The starting design is a 125-residue nanobody set against a ribosomal L7Ae/L30e/S12e/Gadd45 family protein from Proteinivorax. However believable they look, the structures and binding effects here are all computed, not measured.

Target: MISLLGFARKAGKLSLGSTAVEKSIKAKKAKLIIITEDASNNTKDNFYKKANSMHIPIIEKFNQKQLGNALGKSNTTVVSIVDKGFAKAILKKWEGGKYSVE

Starting nanobody: QVQLVESGGGSVQAGGSLRLSCAASGSTFNLQVVGWFRQAPGKEREGVAALYMFLDIKYYANSVKGRFTVSLDNAKNTVYLQMNSLKPEDTALYYCAAQQVISFKVMAAEEYQYWGQGTQVTVSA

Structure prediction before any mutation:
Amino acid sequence: MISLLGFARKAGKLSLGSTAVEKSIKAKKAKLIIITEDASNNTKDNFYKKANSMHIPIIEKFNQKQLGNALGKSNTTVVSIVDKGFAKAILKKWEGGKYSVE
Amino acid sequence: QVQLVESGGGSVQAGGSLRLSCAASGSTFNLQVVGWFRQAPGKEREGVAALYMFLDIKYYANSVKGRFTVSLDNAKNTVYLQMNSLKPEDTALYYCAAQQVISFKVMAAEEYQYWGQGTQVTVSA
Repeated sequence: MISLLGFARKAGKLSLGSTAVEKSIKAKKAKLIIITEDASNNTKDNFYKKANSMHIPIIEKFNQKQLGNALGKSNTTVVSIVDKGFAKAILKKWEGGKYSVE
Repeated sequence: QVQLVESGGGSVQAGGSLRLSCAASGSTFNLQVVGWFRQAPGKEREGVAALYMFLDIKYYANSVKGRFTVSLDNAKNTVYLQMNSLKPEDTALYYCAAQQVISFKVMAAEEYQYWGQGTQVTVSA
């Protein structure tokens, strides 16, 4: 799953960090939000509310170290995928082995 | 509040097909995920299929992959479960359920806020 995030970044299909993710939500471009498990409760509450109001799936995965290493940007606690194809591919990998995802 | 009503259950021979319907009414514009669950006598309720209402993403238990299809009719606020190539082990009470608050655990019954009463599916050998 984390390698797909690297590919999505190289393709210009990620928004990184709280400000960019909020802009992507507001512009109706965000298709999936990933927030780290170690993000603050205030940050999580903010993005859960915004994602639900805009009907965007949101998952808690990784920590800041994992995302920073994968994306080459430290202190990243939230990202959005702004491409439906990458969002589906990431969700399919998330569910791999437990369920079929179409 | 949201009400969910299942229909389309019944008896069928192995290899047959049924289509279940889940009609949603009430404050449905905020529903994010609809899931289908089933419970056979003496067994735990298990997730069968789920659909994100606003993305074309569908989930299936491996036991029903390739046989069952979930779909949405937005105009009727109705989600369908097309069940093909039915087996006796598919015999169960089938429920639809809905999430208003998105959870990635779409096959976890505890993540669903609204539930129908269920419709019985019986598959004979």

Numbering runs sequentially along each chain, with no antibody scheme. The binder's Gln32 (CDR1), Tyr52, Phe54 and Leu55 (CDR2) and Ile102 (CDR3) gather around target Asn52, His55 and Pro57. Binder Ile57, Tyr59 and Phe104 meet the target helix carrying Lys88, Leu91, Trp94 and Glu95, while binder Lys58 and Tyr60 pair backbone to backbone with target Glu102 and Ser100. Each mutant is made from, and compared with, the best design so far, called the parent.

## I57V and Q113D

What happens with I57V in CDR2 and Q113D in CDR3? Predicted affinity is much higher, and this mutant becomes the parent. Valine, one carbon smaller, touches target Lys88 and Leu91 as isoleucine did, and binder position 113 has no lasting contact before or after. The contacts do not explain the gain.

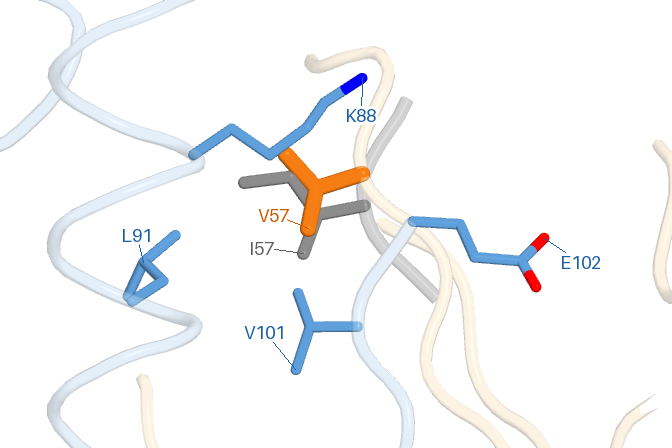
I57V beside target Lys88 and Leu91, with the old side chain gray, the new one orange and target residues blue. Each close-up shows one of several predicted models, with close polar atoms joined by dashes; some don't hold up in repeat predictions, and the text doesn't count them.

## Q32R and A108E

How does the binder take two new charges, Q32R in CDR1 and A108E in CDR3? It is a far poorer predicted binder. The parent's Gln32 hydrogen-bonds to target Asn52 and His55, while its Ala108 has no regular partner. The mutant cannot be placed reliably, so its contacts are unknown.

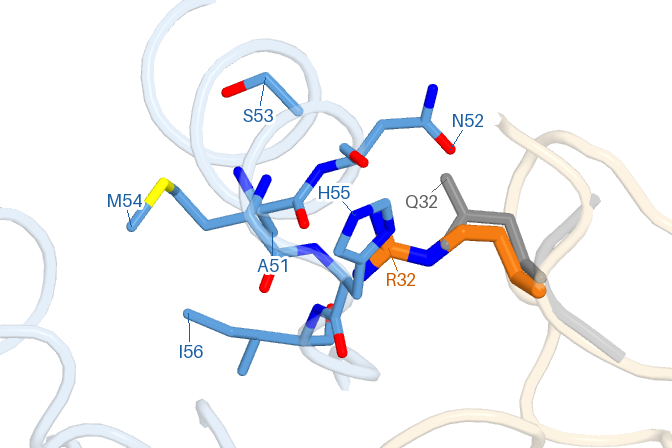
Q32R, overlaid on the parent's pose, near target Asn52 and His55.

## L55Q and V101L

What about a polar L55Q in CDR2 with a bulkier V101L in CDR3? The predicted effect is strongly negative. Binder Gln55 keeps target Pro57 and trades Lys84 for Leu91, and binder Leu101 meets target Asn52 more fully. An amide may be ill suited between proline and leucine, though either substitution could be responsible.

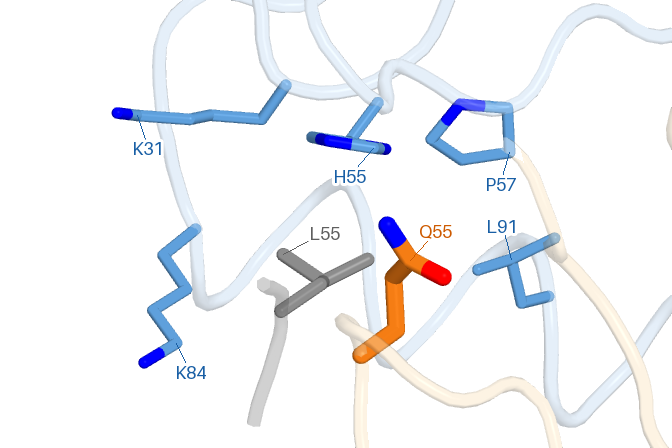
L55Q among target Pro57, Lys84 and Leu91.

## Q32R alone

What does Q32R do by itself? It is expected to hurt badly. Again no trustworthy pose emerges, but arginine alone is enough for a large loss. Its long, charged side chain probably cannot reproduce the hydrogen bonds of glutamine's neutral amide.

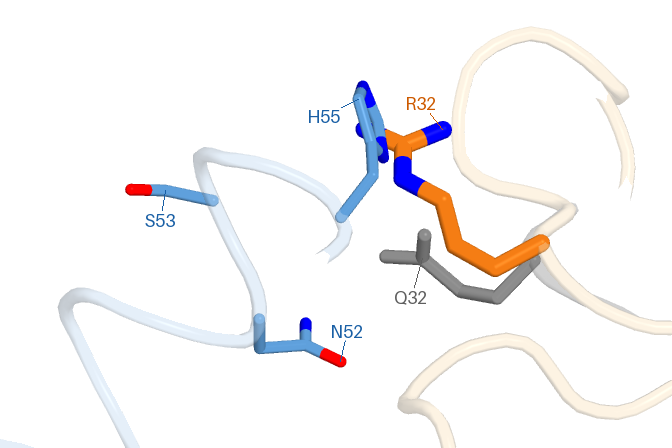
Q32R superimposed on the parent's pose, with target Asn52, Ser53 and His55.

## F104V

Does it matter if F104V takes an aromatic ring out of CDR3? The mutant is a better predicted binder and becomes the parent. Phenylalanine lay against target Ile59 and Trp94, whereas valine settles against target Pro57 and Ile58. A compact, branched side chain may fit this hydrophobic patch more comfortably.

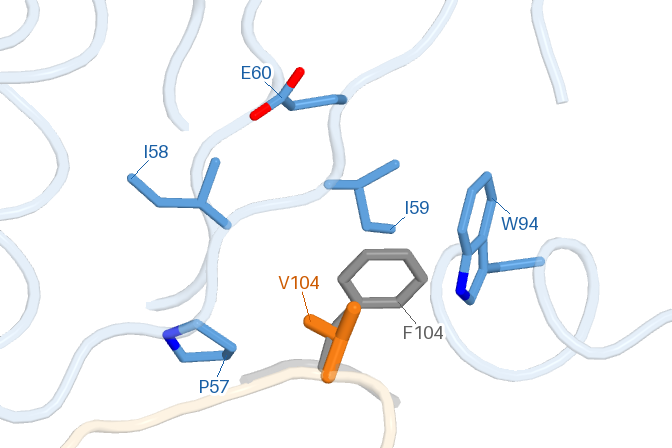
F104V with target Pro57, Ile58, Ile59 and Trp94.

## F54N and V57D

Suppose two CDR2 positions turn polar, through F54N and V57D: what follows? Predicted affinity is much lower. In the parent, Phe54 rests on target His55, and Val57 on target Lys88 and Leu91. The mutant's placement is uncertain, so the loss of nonpolar packing is only a likely explanation.

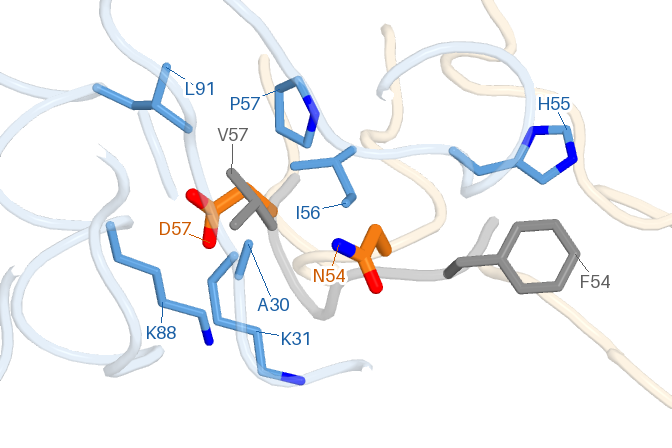
V57D and F54N near target His55, Lys88 and Leu91.

## F54L and D56H

How do F54L and D56H fare in the same loop? The pair is inferior by the score. Binder residue 54 shifts from target His55 to Ile56. Binder Asp56 had a backbone hydrogen bond to target Lys88, which histidine only grazes. The binder's Gln32 also loses its hydrogen bonds, suggesting that the disturbance reaches CDR1.

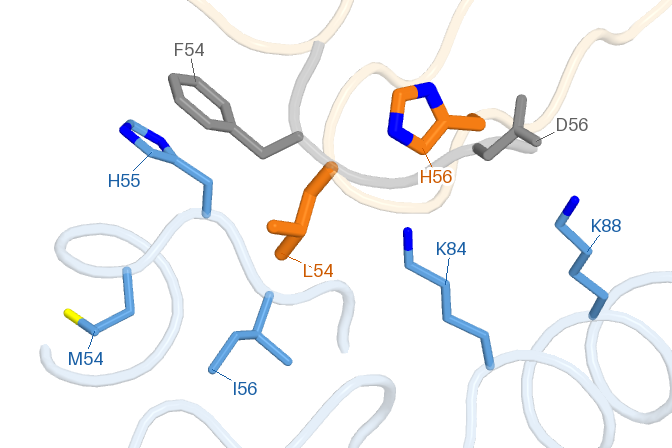
D56H and F54L with target His55, Ile56, Lys84 and Lys88.

## L55F and I102T

What comes of L55F in CDR2 with I102T in CDR3? Together they are expected to hurt greatly. Binder Ile102 lay along target Asn52, His55, Ile56 and Pro57; the smaller, more polar threonine loses His55, Pro57 and the backbone hydrogen bond to Asn52. Binder Phe55 leaves target Lys84 for Lys31, Ala87 and Leu91. A new salt bridge from binder Asp56 to target Lys88 apparently cannot compensate.

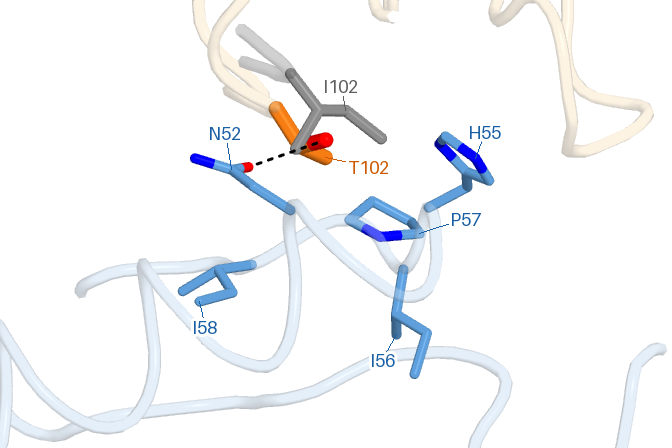
I102T beside target Asn52, His55, Ile56 and Pro57.

## Y52D and F54Y

And if CDR2 loses one tyrosine and gains another, through Y52D and F54Y? The result is a much poorer predicted binder. Binder Asp52 gives up the ring's contact with target Pro57, and binder Tyr54 only brushes target His55. Aromatic rings often lie well against proline and histidine, so weakening both contacts plausibly matters.

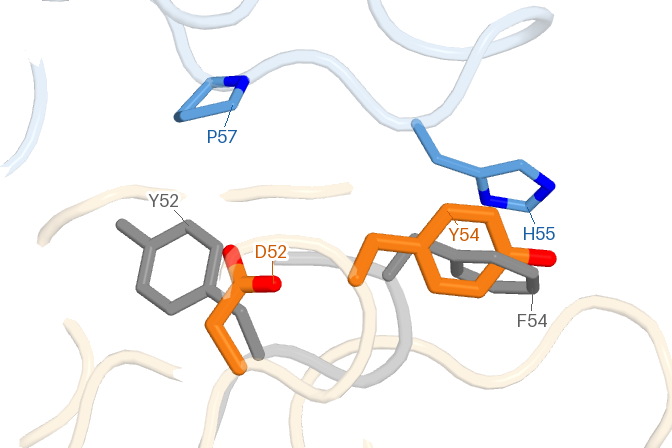
F54Y and Y52D with target His55 and Pro57.

## Q32R with Val104 in place

Does Q32R behave differently now that the parent carries Val104? The predicted effect is still negative. Arginine leans on target His55 but makes none of glutamine's hydrogen bonds to that residue or to target Asn52. This supports the idea that the amide's geometry counts.

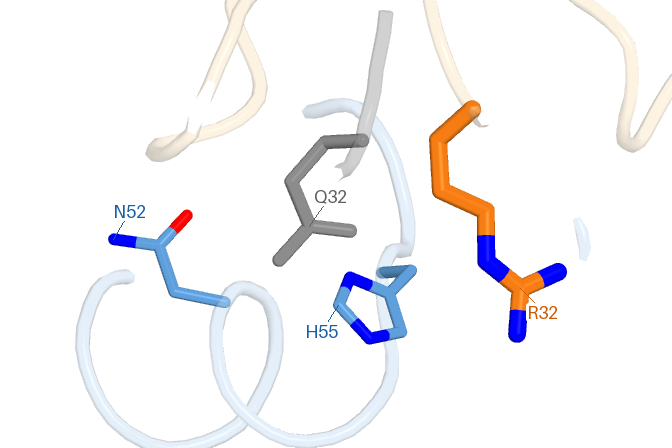
Q32R next to target Asn52 and His55.

## V57T and Y59F

What if V57T adds a hydroxyl to CDR2 while Y59F removes one? Predicted affinity is lower. Binder Thr57 keeps target Lys88 but loses Leu91, as might be expected of a more polar side chain. Binder Phe59 keeps target Val101 but loses Glu95. The hydrogen bonds of binder Gln32 disappear too, and neither substitution can be singled out.

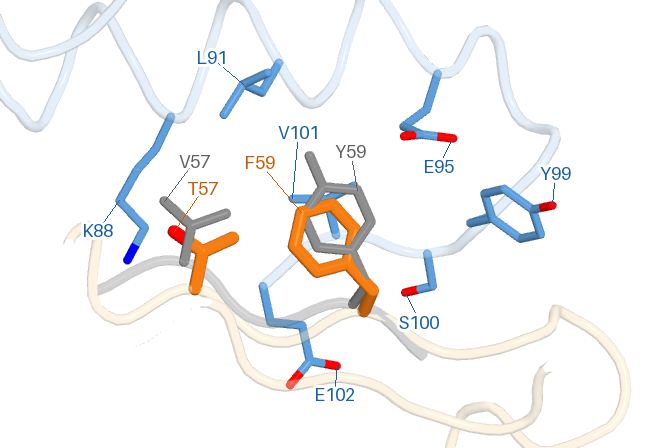
Y59F and V57T with target Lys88, Leu91, Glu95 and Val101.

## K58H and Q100L

Where do K58H in CDR2 and Q100L in CDR3 lead? This mutant is superior by the score, and both substitutions carry forward. Binder His58 keeps the backbone pairing with target Glu102, which needs no particular side chain, and binder Leu100 skims target Asn52 as glutamine did. These contacts leave the improvement unexplained.

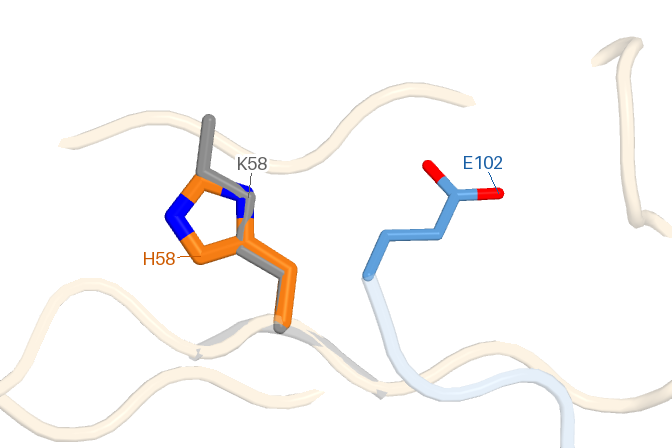
K58H beside target Glu102.

## V101S

How much does V101S, in CDR3, change? It makes predicted affinity far lower. Valine and serine both scarcely reach target Asn52, yet binder Asp56 loses a salt bridge to target Lys84, and binder Val104 loses target Pro57. The valine may act indirectly, by supporting the shape of CDR3.

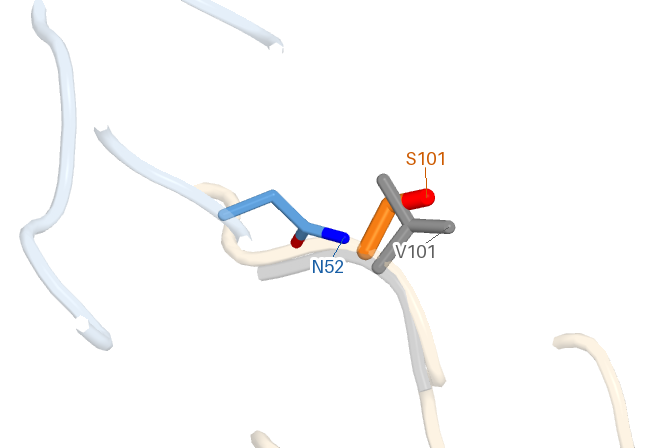
V101S near target Asn52.

## I102P and A108E

What do I102P and A108E do to CDR3? They are expected to hurt. Proline, which has no backbone NH and restricts the loop, loses isoleucine's packing and its backbone hydrogen bond to target Asn52. Binder Gln32 loses its hydrogen bonds as well. Binder Glu108 finds no stable partner, so proline is the likelier cause, though it is not tested alone.

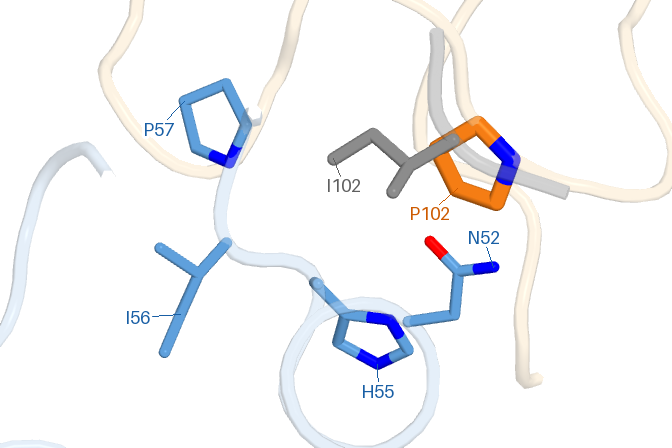
I102P with target Asn52, His55, Ile56 and Pro57.

## Q32R and A108E on the present parent

How does the present parent respond to Q32R with A108E? The mutant is far inferior by the score. Arginine does hydrogen-bond to target His55 here, but the bonds to target Asn52 are gone, and binder Glu108 only just reaches target Lys98. Binder Phe54 and Leu55 also lose contacts. Holding the target's histidine alone seems insufficient.

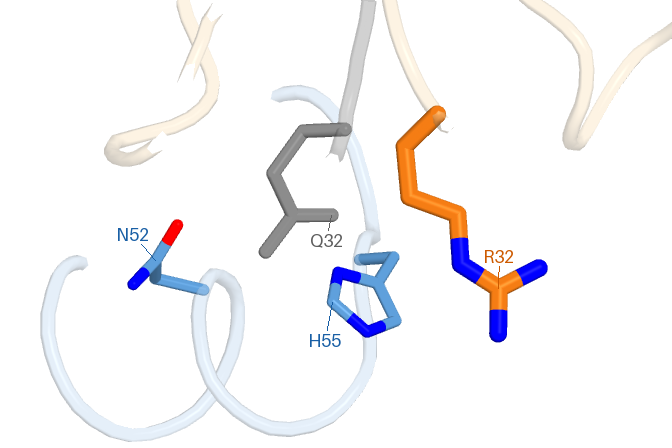
Q32R alongside target Asn52 and His55.

## Y59F alone

What is the effect of removing a single CDR2 hydroxyl with Y59F? The predicted effect is large and negative. The ring still meets target Glu95 and Val101, but binder Leu55, Asp56 and Asn62 lose contacts with target Pro57, Lys84 and Ser100, respectively. The hydroxyl may help seat the binder, although the local contacts do not show how.

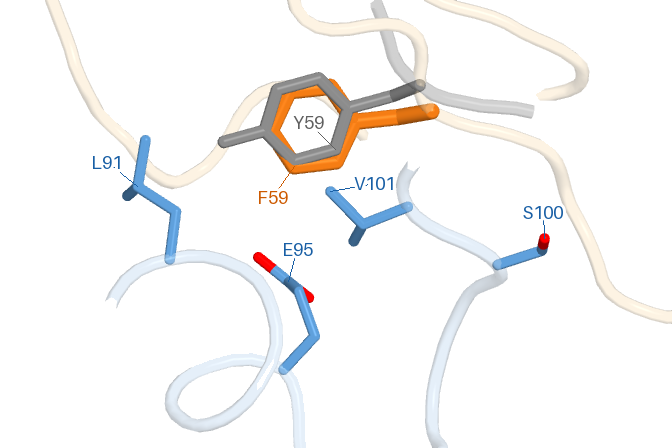
Y59F among target Leu91, Glu95, Ser100 and Val101.

## Q32R and I102P

What happens when Q32R in CDR1 joins I102P in CDR3? This is a far poorer predicted binder. Both positions lose their hydrogen bonds to target Asn52. Arginine still bonds to target His55, but proline retains only glancing contact, so the binder probably loses its grip on this region from two sides.

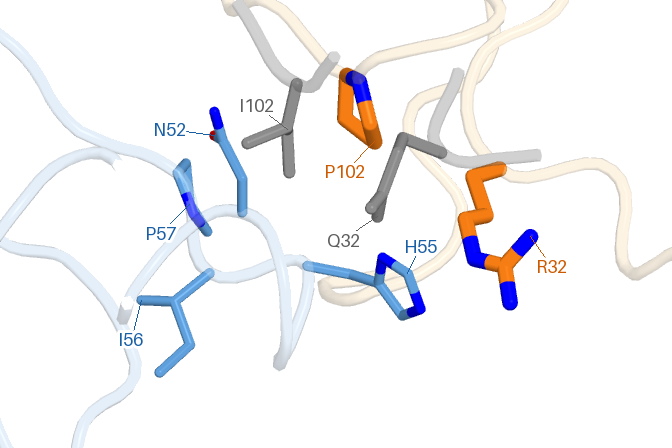
I102P and Q32R with target Asn52, His55, Ile56 and Pro57.

## F54A and H58K

What of F54A in CDR2, together with H58K, which restores the starting lysine? Predicted affinity is much lower. Alanine loses the ring's contact with target His55 and merely brushes target Lys84, while binder Gln32 lets go of target Asn52. Binder Lys58 keeps the backbone bond to target Glu102, so suspicion falls on the missing ring, though the reversal may contribute.

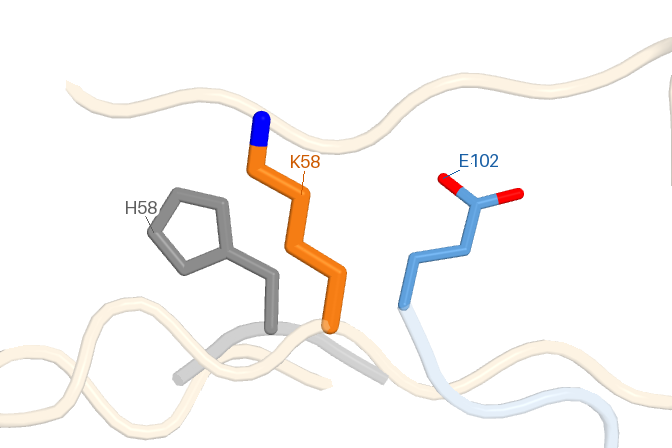
H58K next to target Glu102.

## What the target asks for

The best design carries I57V, K58H, Q100L, F104V and Q113D. It is a far better predicted binder than the start, and its interface is modelled with confidence.

Final nanobody: QVQLVESGGGSVQAGGSLRLSCAASGSTFNLQVVGWFRQAPGKEREGVAALYMFLDVHYYANSVKGRFTVSLDNAKNTVYLQMNSLKPEDTALYYCAAQLVISVKVMAAEEYDYWGQGTQVTVSA

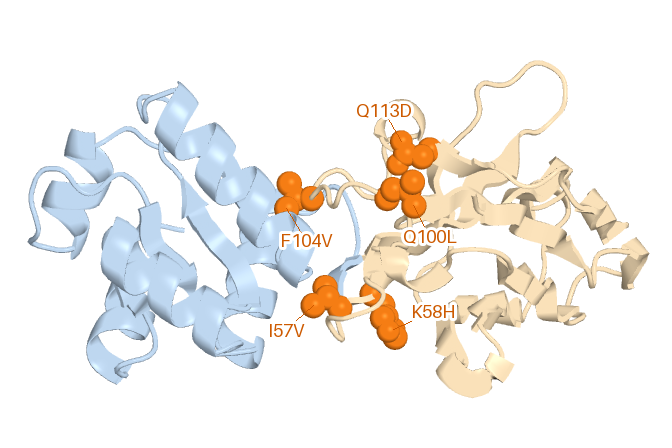
The whole final complex, with the target pale blue, the binder pale orange and the side chains that differ from the start as orange spheres.

Around target Asn52, His55 and Pro57, the predictions favor a neutral hydrogen-bonding amide, binder Gln32, accompanied by the rings of binder Tyr52 and Phe54 and the aliphatic Leu55 and Ile102. They favor small hydrophobic side chains at binder position 57, against target Lys88 and Leu91, and at binder position 104, which ends up against target Pro57, Ile59 and Trp94. Only F104V is shown to help alone; the other retained substitutions arrive in pairs.

The favored design also keeps the backbone pairing of binder residues 58 and 60 with the target's terminal strand, and the salt bridge from binder Asp56 to target Lys84. Single substitutions argue for keeping the binder's Tyr59 hydroxyl and its Val101, despite their modest direct roles, and for avoiding arginine at binder position 32. Less certainly, since the evidence comes from pairs, the predictions disfavor proline or threonine at binder position 102, loss of the rings at 52 and 54, and polar replacements at 54, 55 and 57.